# Reading antibody mutations against an ArsR family regulator

How does an antibody grip a surface where acidic side chains lie among amides, aromatic rings and the occasional base? Burying a polar group costs it its water, so the binder has to offer something in return. That is the problem posed by this site on an ArsR family transcriptional regulator from Bacillales.

Target sequence: MDNDIKQAIGIFKALGEENRMKITKILVTENNLCCTEISRELESIAGSTLSHHLKILTECGILSTYKDGTYKYYQVDHELLKRFAPFVLE

Starting antibody Fv: VH: QVQLVQSGAEVKKPGASVKVSCKASGYNFLAQPMHWVRQAPGQGLEWMGETVPSSGYVTYNEKFKGKATMTRDTSTSTAYMELSSLRSEDTAVYYCTIRTAIRKALEYWGQGTLVTVSS VL: DIVMTQTPLSLSVTPGQPASISCRSSQSLVLRFGEIYLEWYLQKPGQSPKLLIYKVSNRYSGVPDRFSGSGSGTGFTLKISRVEAEDVGVYYCFQYKENKGTFGGGTKLEIK

This is the structural model for those sequences.
Amino acid sequence: MDNDIKQAIGIFKALGEENRMKITKILVTENNLCCTEISRELESIAGSTLSHHLKILTECGILSTYKDGTYKYYQVDHELLKRFAPFVLE
Amino acid sequence: QVQLVQSGAEVKKPGASVKVSCKASGYNFLAQPMHWVRQAPGQGLEWMGETVPSSGYVTYNEKFKGKATMTRDTSTSTAYMELSSLRSEDTAVYYCTIRTAIRKALEYWGQGTLVTVSS
Amino acid sequence: DIVMTQTPLSLSVTPGQPASISCRSSQSLVLRFGEIYLEWYLQKPGQSPKLLIYKVSNRYSGVPDRFSGSGSGTGFTLKISRVEAEDVGVYYCFQYKENKGTFGGGTKLEIK
């Protein structure tokens, strides 16, 4: 129980920022996007800021990243979101 | 070179179950969602669902919820699709295919697995 | 659920003549920021389906330039400028939106 609460706090802190919430919702709707594709969906975010947000989301486990060819792609963990932040899946 | 090699044809009786395998090679298995597609004899293609390999999360076509169960083993880079309570109308060729991040399309396909359900 | 309606159900075409296949969706396929995941596949007799066109109009590697895709919103077209004997098979459109996909009913292309 204590570990679940600690994990939940980390996830809530990560989602408690407007751009990180938007990034997460984008990937829930259309998974497996690279930085360029995510940036295009946001339209108003600087590249260095986007990298920072993706790092935060990846470190807390909301996102996983995988290489395919030259690009890194991001996948949202639907099971983690279902458990800790189910409203994001709606 | 990307390859998807499916298990061999199966003949089953009504009420049985069957588990079709799809062994993947030549790409990062965790990076590309696995899809399953059905084709009944003489019929068109039907999308059955998608497995995200990293988490095991599945999005099912509602038609196949409760009938199909999609799983995977990341250590062997193998996807599975199990059909339960088989009926004659489940007779079909079942394909695995991957939707690649680069193309955003079902770029590579398995050879198909014929499942025949007969008394 | 998005329904994909494909017409015609079959085509019989003289070699060298054009062919056109239509696909209509029950709702707009436009995603946020203008992307559309609409693909065309060819299944030749006895074979697995093969990708021809992705993202409405992009030809897949190795696909001849006589194949072209177009459309937007709910209406999409695959054109073959000069049909050849090797083009025989069943053509399917496919949409992918909100992590769910739907195939059209298929169009059988035959040589007259």

H: and L: mark the antibody's heavy and light chains, and unprefixed residues belong to the target. Numbering is sequential along each chain. All structures and outcomes come from computation, with no experimental measurement. Each design is compared with the best so far, called the working design.

## H:Ser55→Asp and L:Glu35→Arg

H:Ser55 in CDR-H2 grazes Asp77, while L:Glu35 in CDR-L1 forms a salt bridge with Arg40. What happens when one gains a charge and the other reverses its own?

Result: Predicted affinity increases, and this becomes the working design. L:Arg35 bridges Glu30 and Glu41, and L:Arg32 gains a hydrogen bond to the Glu41 backbone. H:Asp55 hydrogen-bonds to the side chain and backbone of His78. These gains apparently outweigh its closeness to the like-charged Asp77 and H:Tyr57's lost contact with Glu79.

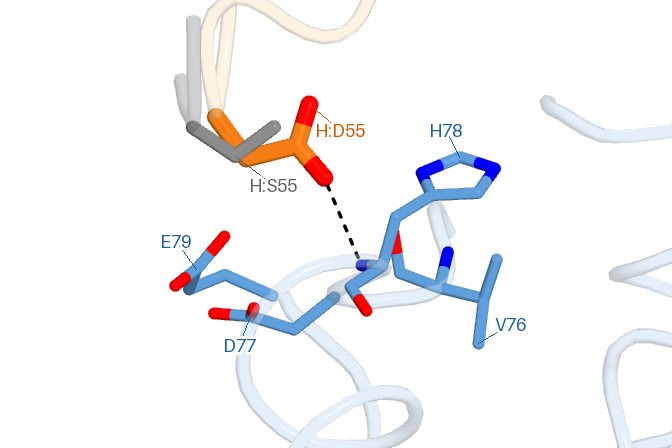
H:Ser55→Asp beside Asp77 and His78, with the old side chain gray, the new one orange and target residues blue. Dashes in these pictures mark polar contacts in a single prediction; the description keeps to bonds found in a majority of the models.

## H:Ile102→Phe and L:Arg35→Tyr

H:Ile102 in CDR-H3 skims Tyr73, and L:Arg35 pairs with Glu30 and Glu41. How do aromatic rings fare here?

Result: The modelled interface deteriorates. H:Phe102 rests against Tyr71, and L:Tyr35 contacts and hydrogen-bonds to Arg40. That probably fails to repay the lost salt bridges and L:Arg32's lost bond to Glu41.

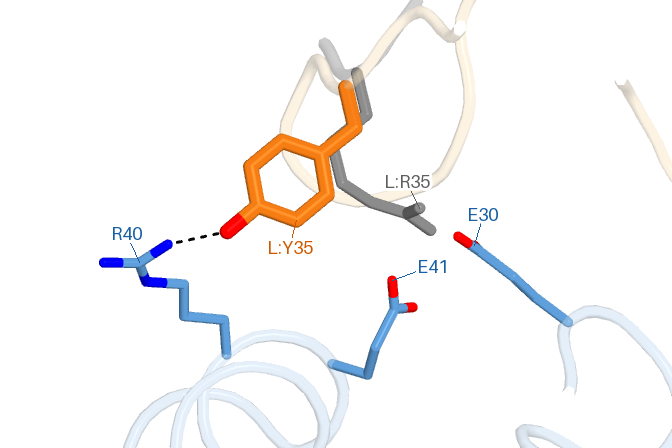
L:Arg35→Tyr with Glu30, Arg40 and Glu41.

## H:Gln32→Val and H:Pro33→Tyr

In CDR-H1, H:Gln32 hydrogen-bonds to Asp68 and H:Pro33 brushes Asn32. What if the polar group moves one position along?

Result: The design scores level with the working design, which stays. H:Val32 makes no lasting contact, but H:Tyr27 takes up Asp68, and H:Tyr33 bonds to Asn31 and Gln75. Lost backbone bonds from H:Leu30 and H:Ala31 may cancel the gains.

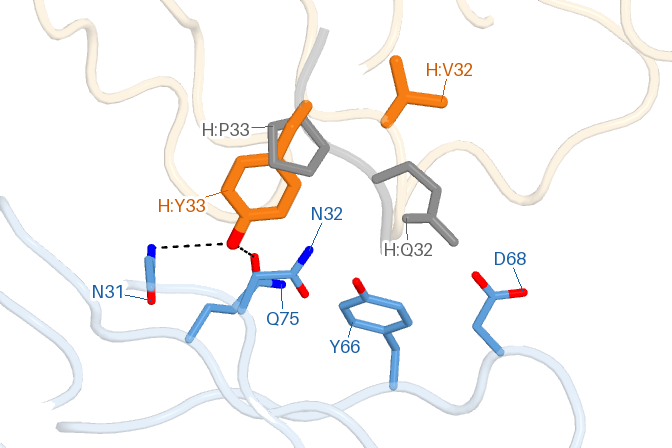
H:Gln32→Val and H:Pro33→Tyr with Asn31, Asn32, Asp68 and Gln75.

## H:Pro33→Leu and H:Tyr57→Gly

H:Pro33 lies at the edge of Asn32, and H:Tyr57 in CDR-H2 leans on His78. What follows from adding bulk at one and removing it at the other?

Result: Predicted affinity decreases. H:Leu33 makes only glancing contacts, H:Gly57 makes no steady ones, and H:Asp55 loses its bond to the His78 side chain. Weakened support around His78 is the likely cost.

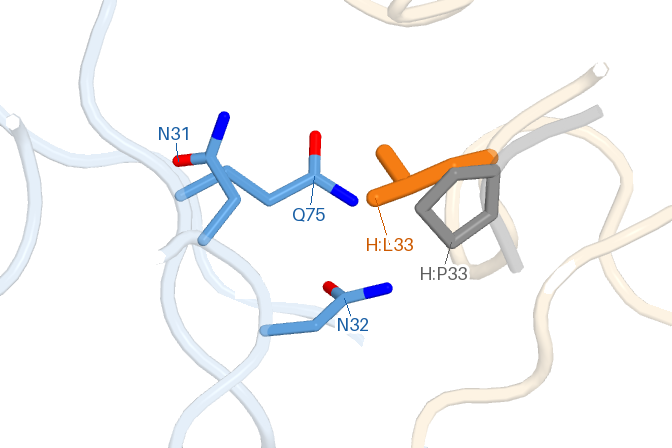
H:Pro33→Leu near Asn31, Asn32 and Gln75.

## H:Ala31→Ile and L:Leu31→Phe

H:Ala31 in CDR-H1 bonds to Asn32 through its backbone, and L:Leu31 in CDR-L1 just reaches Glu30. Do larger hydrophobic side chains matter?

Result: Predicted affinity is essentially unchanged, and neither mutation is kept. H:Ile31 adds packing against Tyr66 and Asp68 and a backbone bond to Gln75, while L:Phe31 stays peripheral. L:Arg32 loses its Glu41 backbone bond, perhaps offsetting the gains.

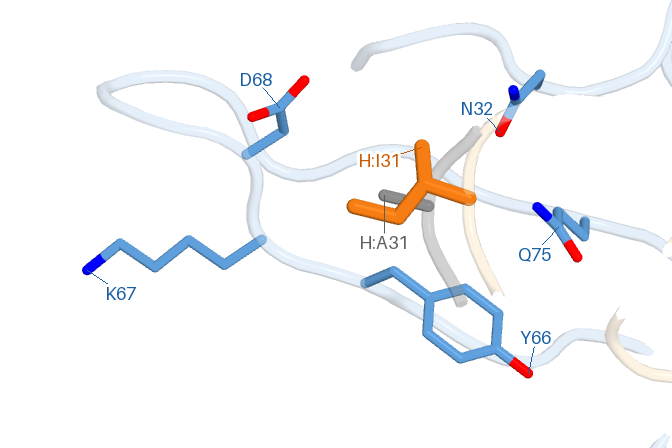
H:Ala31→Ile with Asn32, Tyr66, Asp68 and Gln75.

## H:Asn28→Glu and L:Phe33→Tyr

H:Asn28 in CDR-H1 bonds to the Lys67 backbone, and L:Phe33 in CDR-L1 lies against Arg40 and Glu41. What do a new charge and a hydroxyl bring?

Result: The modelled interface holds steady, so the working design remains. L:Tyr33 sits as phenylalanine does. H:Glu28 gives up the hydrogen bond, which seems to matter little.

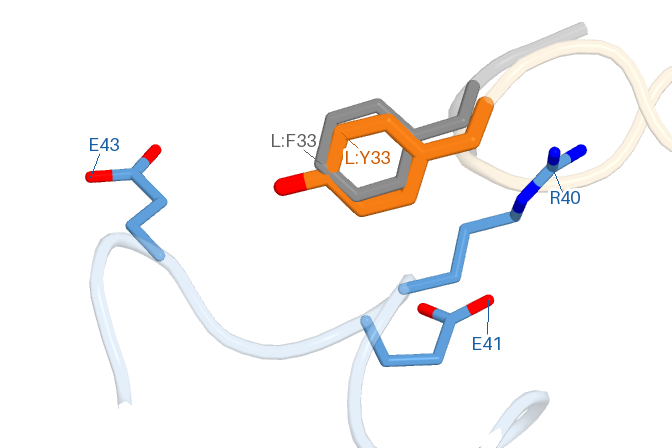
L:Phe33→Tyr beside Arg40, Glu41 and Glu43.

## H:Ala31→Ser and H:Lys104→Arg

H:Ala31 bonds to Asn32. H:Lys104 in CDR-H3 bonds to the Asn32 backbone and forms a salt bridge with Glu37. How much can such conservative mutations change?

Result: The design scores far below the working design. H:Arg104 keeps lysine's partners, and H:Ser31 keeps Asn32 while reaching Gln75 and Tyr66. The contacts do not explain the drop.

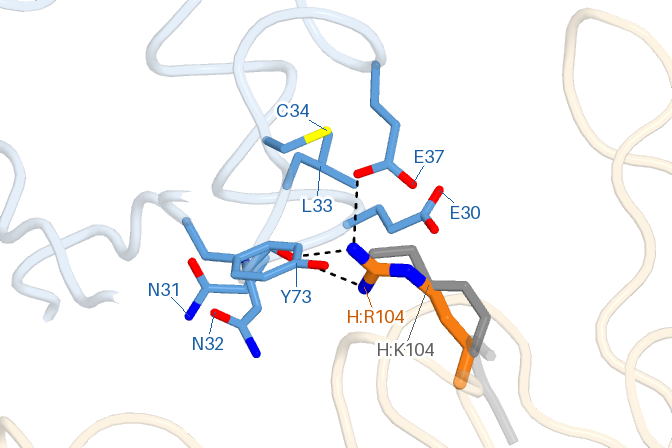
H:Lys104→Arg with Asn32 and Glu37.

## H:Ala31→Thr and L:Arg35→Trp

H:Ala31 offers its backbone to Asn32, and L:Arg35 offers its charge to Glu30 and Glu41. How do a branched alcohol and an indole compare?

Result: Predicted affinity decreases sharply, and the model cannot place the antibody reliably. Tryptophan cannot form arginine's salt bridges, a plausible cause, though threonine may contribute.

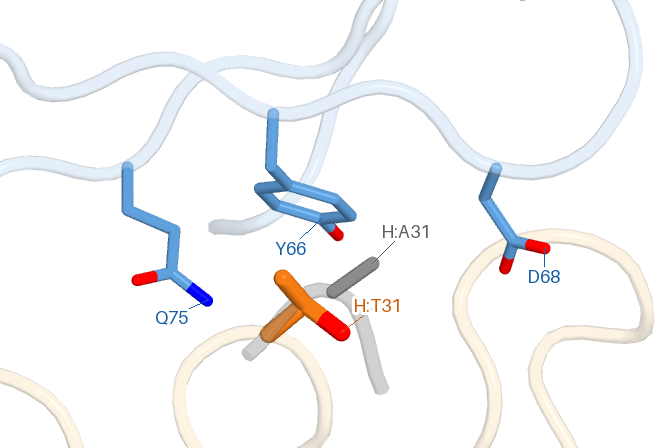
H:Ala31→Thr near Tyr66, Asp68 and Gln75.

## H:Ile102→Met and L:Arg35→Tyr

H:Ile102 grazes Tyr73, and L:Arg35 bridges Glu30 and Glu41. How does tyrosine fare when paired with a flexible methionine?

Result: The modelled interface deteriorates. H:Met102 only skims Asp68, Tyr71 and Tyr73, and L:Tyr35 again turns to Arg40. A similar decline with different residues at H:102 points toward the loss of L:Arg35.

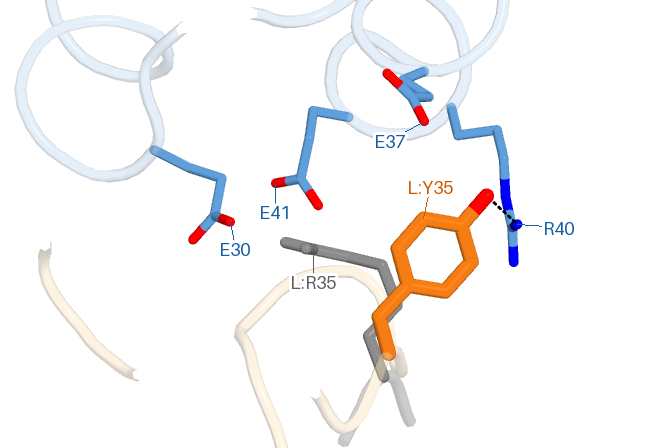
L:Arg35→Tyr among Glu30, Glu37, Arg40 and Glu41.

## H:Val52→Ile and H:Ala101→Phe

H:Val52 in CDR-H2 lightly touches Asn31, Gln75 and His78, and H:Ala101 in CDR-H3 sits against Tyr73. What does extra volume do?

Result: Predicted affinity decreases steeply. H:Ile52 remains marginal, while H:Phe101 presses on Tyr73 and Asp68, and H:Gln32 loses its Asp68 bond. The ring may crowd a polar neighbourhood.

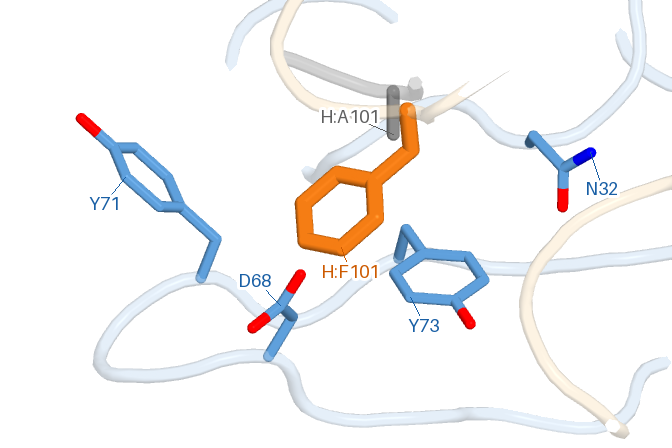
H:Ala101→Phe with Asn32, Asp68, Tyr71 and Tyr73.

## H:Tyr57→Ile and L:Tyr37→Phe

H:Tyr57 rests on His78, and L:Tyr37 in CDR-L1 touches and hydrogen-bonds to Glu30. Can purely hydrophobic residues stand in?

Result: This design scores well below the working design and has no dependable pose. Isoleucine lacks the flat ring, and phenylalanine lacks the hydroxyl for Glu30. Either loss could be responsible.

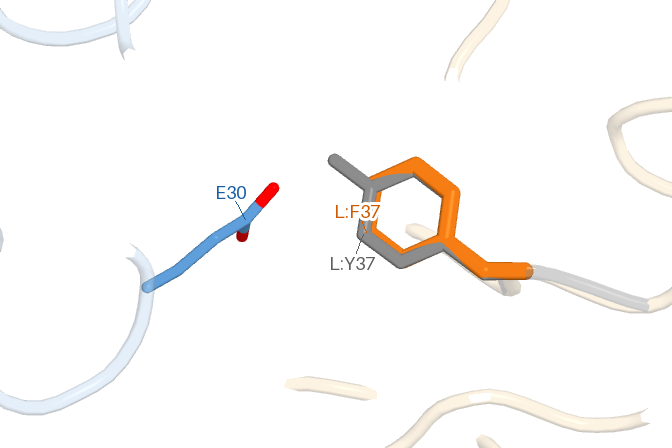
L:Tyr37→Phe beside Glu30, with the variant laid onto the earlier design's pose.

## L:Phe33→Arg and L:Asn99→Arg

L:Phe33 lies against Arg40 and Glu41, and L:Asn99 in CDR-L3 bonds to the backbones of Val28 and Thr29. What do long, positive side chains do here?

Result: The modelled interface improves, and both mutations join the working design. L:Arg33 bonds to the Arg40 backbone, lies along Glu41 and forms a salt bridge with Glu43. L:Arg99 keeps the Val28 bond, rests on Thr29 and hydrogen-bonds to His78. Arginine's reach probably helps, although L:Arg32 loses a salt bridge to Glu41 in this model.

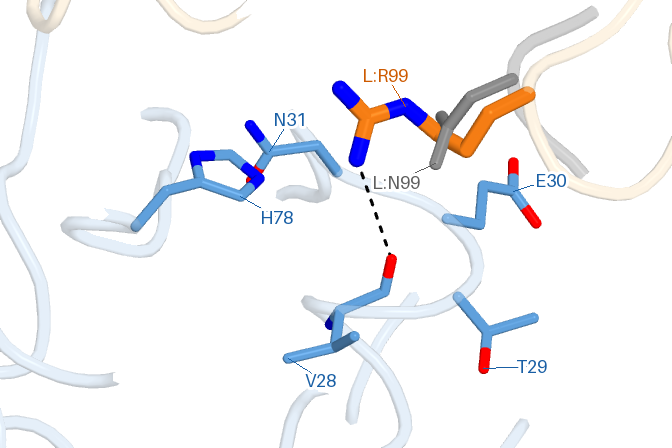
L:Asn99→Arg with Val28, Thr29 and His78.

## H:Tyr57→Glu and L:Arg33→Phe

H:Tyr57 contacts His78, and L:Arg33 engages Arg40, Glu41 and Glu43. What comes of pairing an acid with the original phenylalanine?

Result: Predicted affinity decreases greatly, leaving the pose uncertain. Phenylalanine cannot bridge Glu43, but earlier designs dock with it. Suspicion therefore falls on H:Glu57, which replaces a ring with a negative charge near Asp77 and Glu79.

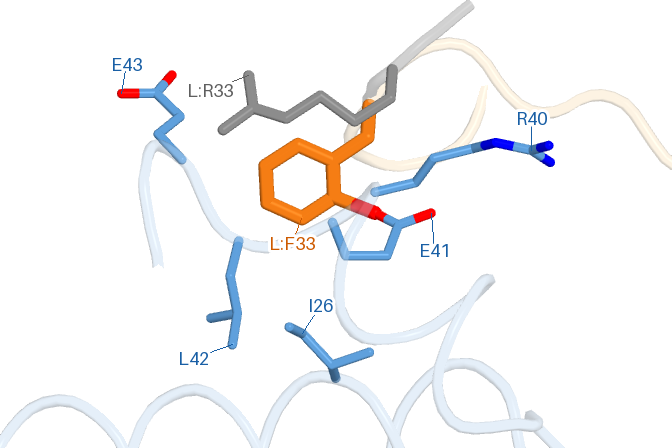
L:Arg33→Phe with Arg40, Glu41 and Glu43.

## H:Tyr57→Gln and H:Ala101→Leu

H:Tyr57 lies on His78, and H:Ala101 on Tyr73. How do an amide and a larger aliphatic group serve?

Result: The modelled interface deteriorates badly. H:Gln57 scarcely reaches His78. H:Leu101 meets Asn32, Asp68 and Tyr73, while backbone bonds from H:Leu30 to Gln75 and H:Ala31 to Asn32 disappear. As with phenylalanine, bulk at H:101 may disturb CDR-H1.

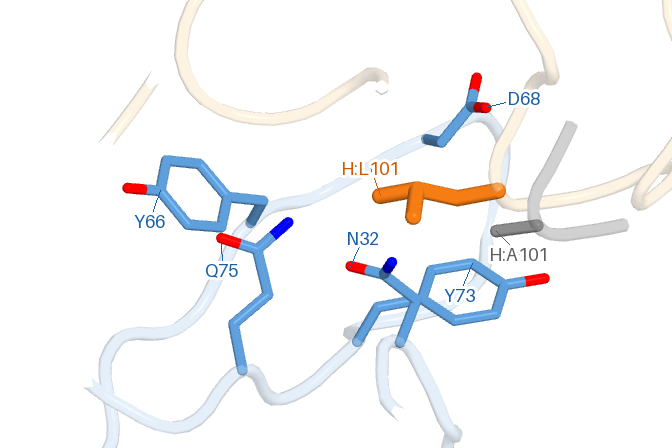
H:Ala101→Leu with Asn32, Asp68, Tyr73 and Gln75.

## H:Ala31→Ile and H:Pro33→Gln

H:Ala31 now bonds through its backbone to Asn32 and Gln75, and H:Pro33 brushes Asn32. What does isoleucine do alongside glutamine?

Result: The design scores above the working design and replaces it. H:Ile31 keeps the backbone bonds and adds packing against Tyr66, while H:Gln33 only grazes Asn31, Asn32 and Gln75. The packing may help, but isoleucine brings no net gain in its earlier pairing, so it cannot take sole credit.

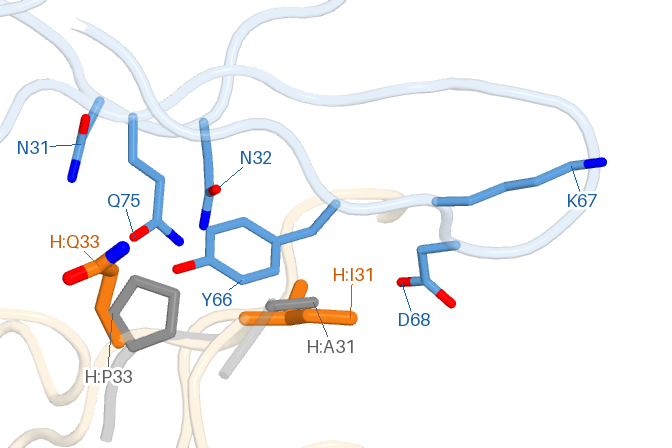
H:Ala31→Ile and H:Pro33→Gln with Asn31, Asn32, Tyr66 and Gln75.

## H:Ile31→Arg and L:Arg33→Trp

H:Ile31 engages Asn32, Gln75 and Tyr66, while L:Arg33 spans Arg40, Glu41 and Glu43. What if the positive charge moves to the heavy chain?

Result: Predicted affinity decreases by a wide margin. H:Arg31 keeps Tyr66 but loses the backbone bonds, and neighbouring H:Leu30 and H:Gln32 let go of Tyr66 and Asp68. L:Trp33 retains only packing against Arg40. Both loops probably contribute.

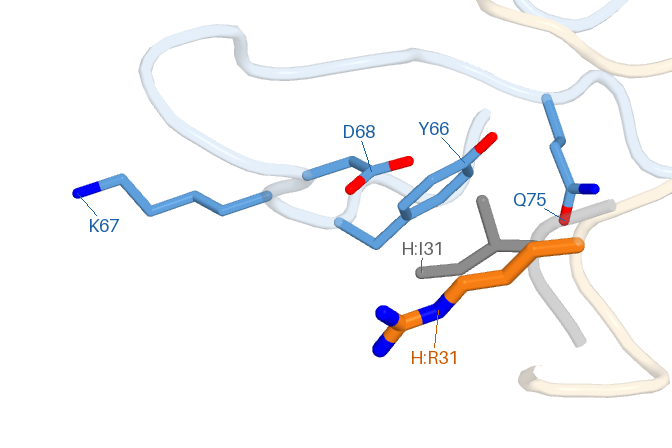
H:Ile31→Arg near Tyr66, Asp68 and Gln75.

## H:Gln32→Tyr and L:Glu98→Asp

H:Gln32 hydrogen-bonds to Asp68, and L:Glu98 in CDR-L3 skims Thr29. Do a different donor and a shorter acid matter?

Result: The design scores about the same and is not adopted. H:Tyr32 preserves the Asp68 bond and adds packing, and L:Asp98 stays peripheral. Each apparently does its predecessor's job.

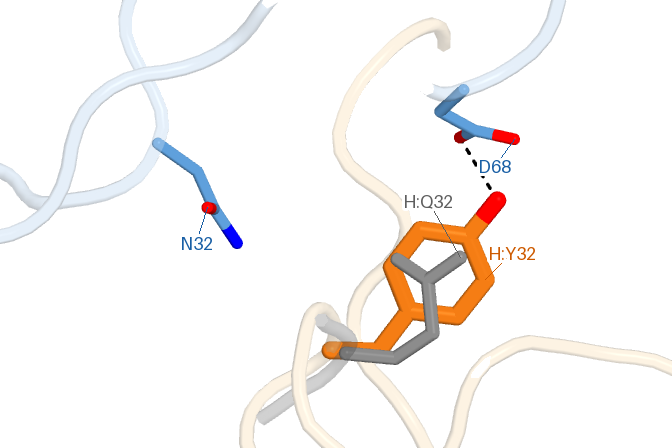
H:Gln32→Tyr with Asn32 and Asp68.

## H:Tyr57→Lys and L:Arg33→Tyr

H:Tyr57 rests on His78, and L:Arg33 bridges Glu43 beside Arg40 and Glu41. What happens when ring and positive charge trade places?

Result: Predicted affinity decreases severely, and no trustworthy pose emerges. Tyrosine at L:33 is tolerated in an earlier design, so losing H:Tyr57 is the stronger suspect, though the Glu43 salt bridge is also forfeited.

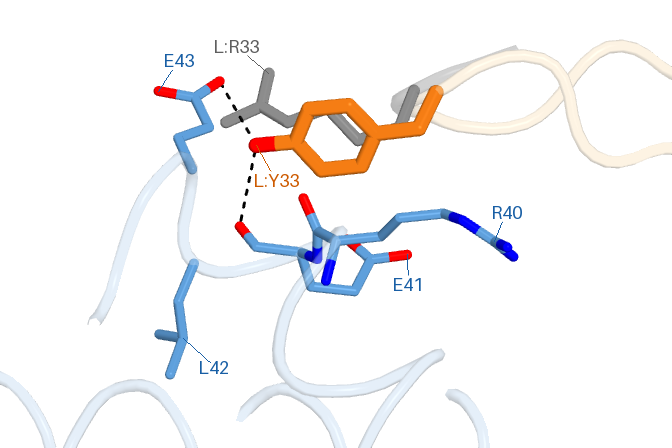
L:Arg33→Tyr with Arg40, Glu41 and Glu43.

## The best design

The best design carries H:Ala31→Ile, H:Pro33→Gln, H:Ser55→Asp, L:Phe33→Arg, L:Glu35→Arg and L:Asn99→Arg. It scores far above the start, and its interface is confidently modelled.

Final sequence: VH: QVQLVQSGAEVKKPGASVKVSCKASGYNFLIQQMHWVRQAPGQGLEWMGETVPSDGYVTYNEKFKGKATMTRDTSTSTAYMELSSLRSEDTAVYYCTIRTAIRKALEYWGQGTLVTVSS VL: DIVMTQTPLSLSVTPGQPASISCRSSQSLVLRRGRIYLEWYLQKPGQSPKLLIYKVSNRYSGVPDRFSGSGSGTGFTLKISRVEAEDVGVYYCFQYKERKGTFGGGTKLEIK

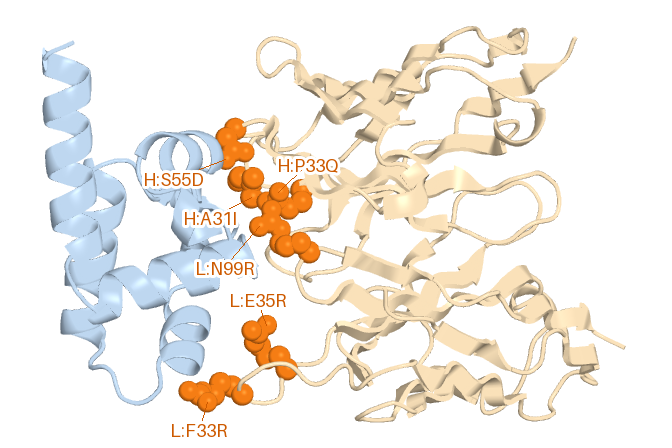
The whole final complex, with the target pale blue, the antibody pale orange and side chains that differ from the start as orange spheres.

## What this target wants

Because the mutations come in pairs, preferences at single positions are inferences.

The predictions favor positive side chains facing the target's glutamates: L:Arg35 at Glu30 and Glu41, L:Arg33 at Glu43, L:Arg32 at Glu41 and H:Lys104 at Glu37. L:Tyr37 adds a hydroxyl for Glu30. Around His78, they favor the ring of H:Tyr57, with hydrogen bonds from H:Asp55 and L:Arg99.

Along the target's strands, they favor hydrophobic H:Leu30 and H:Ile31 against Tyr66, with their backbone bonds to Gln75 and Asn32 intact. A donor such as glutamine or tyrosine at H:32 suits Asp68, and a small H:Ala101 suits Tyr73.

The predictions argue against replacing H:Tyr57, enlarging H:101 or putting an aromatic ring at L:35. Arginine is no universal answer either, since the designs placing it at H:31 or H:104 score far lower.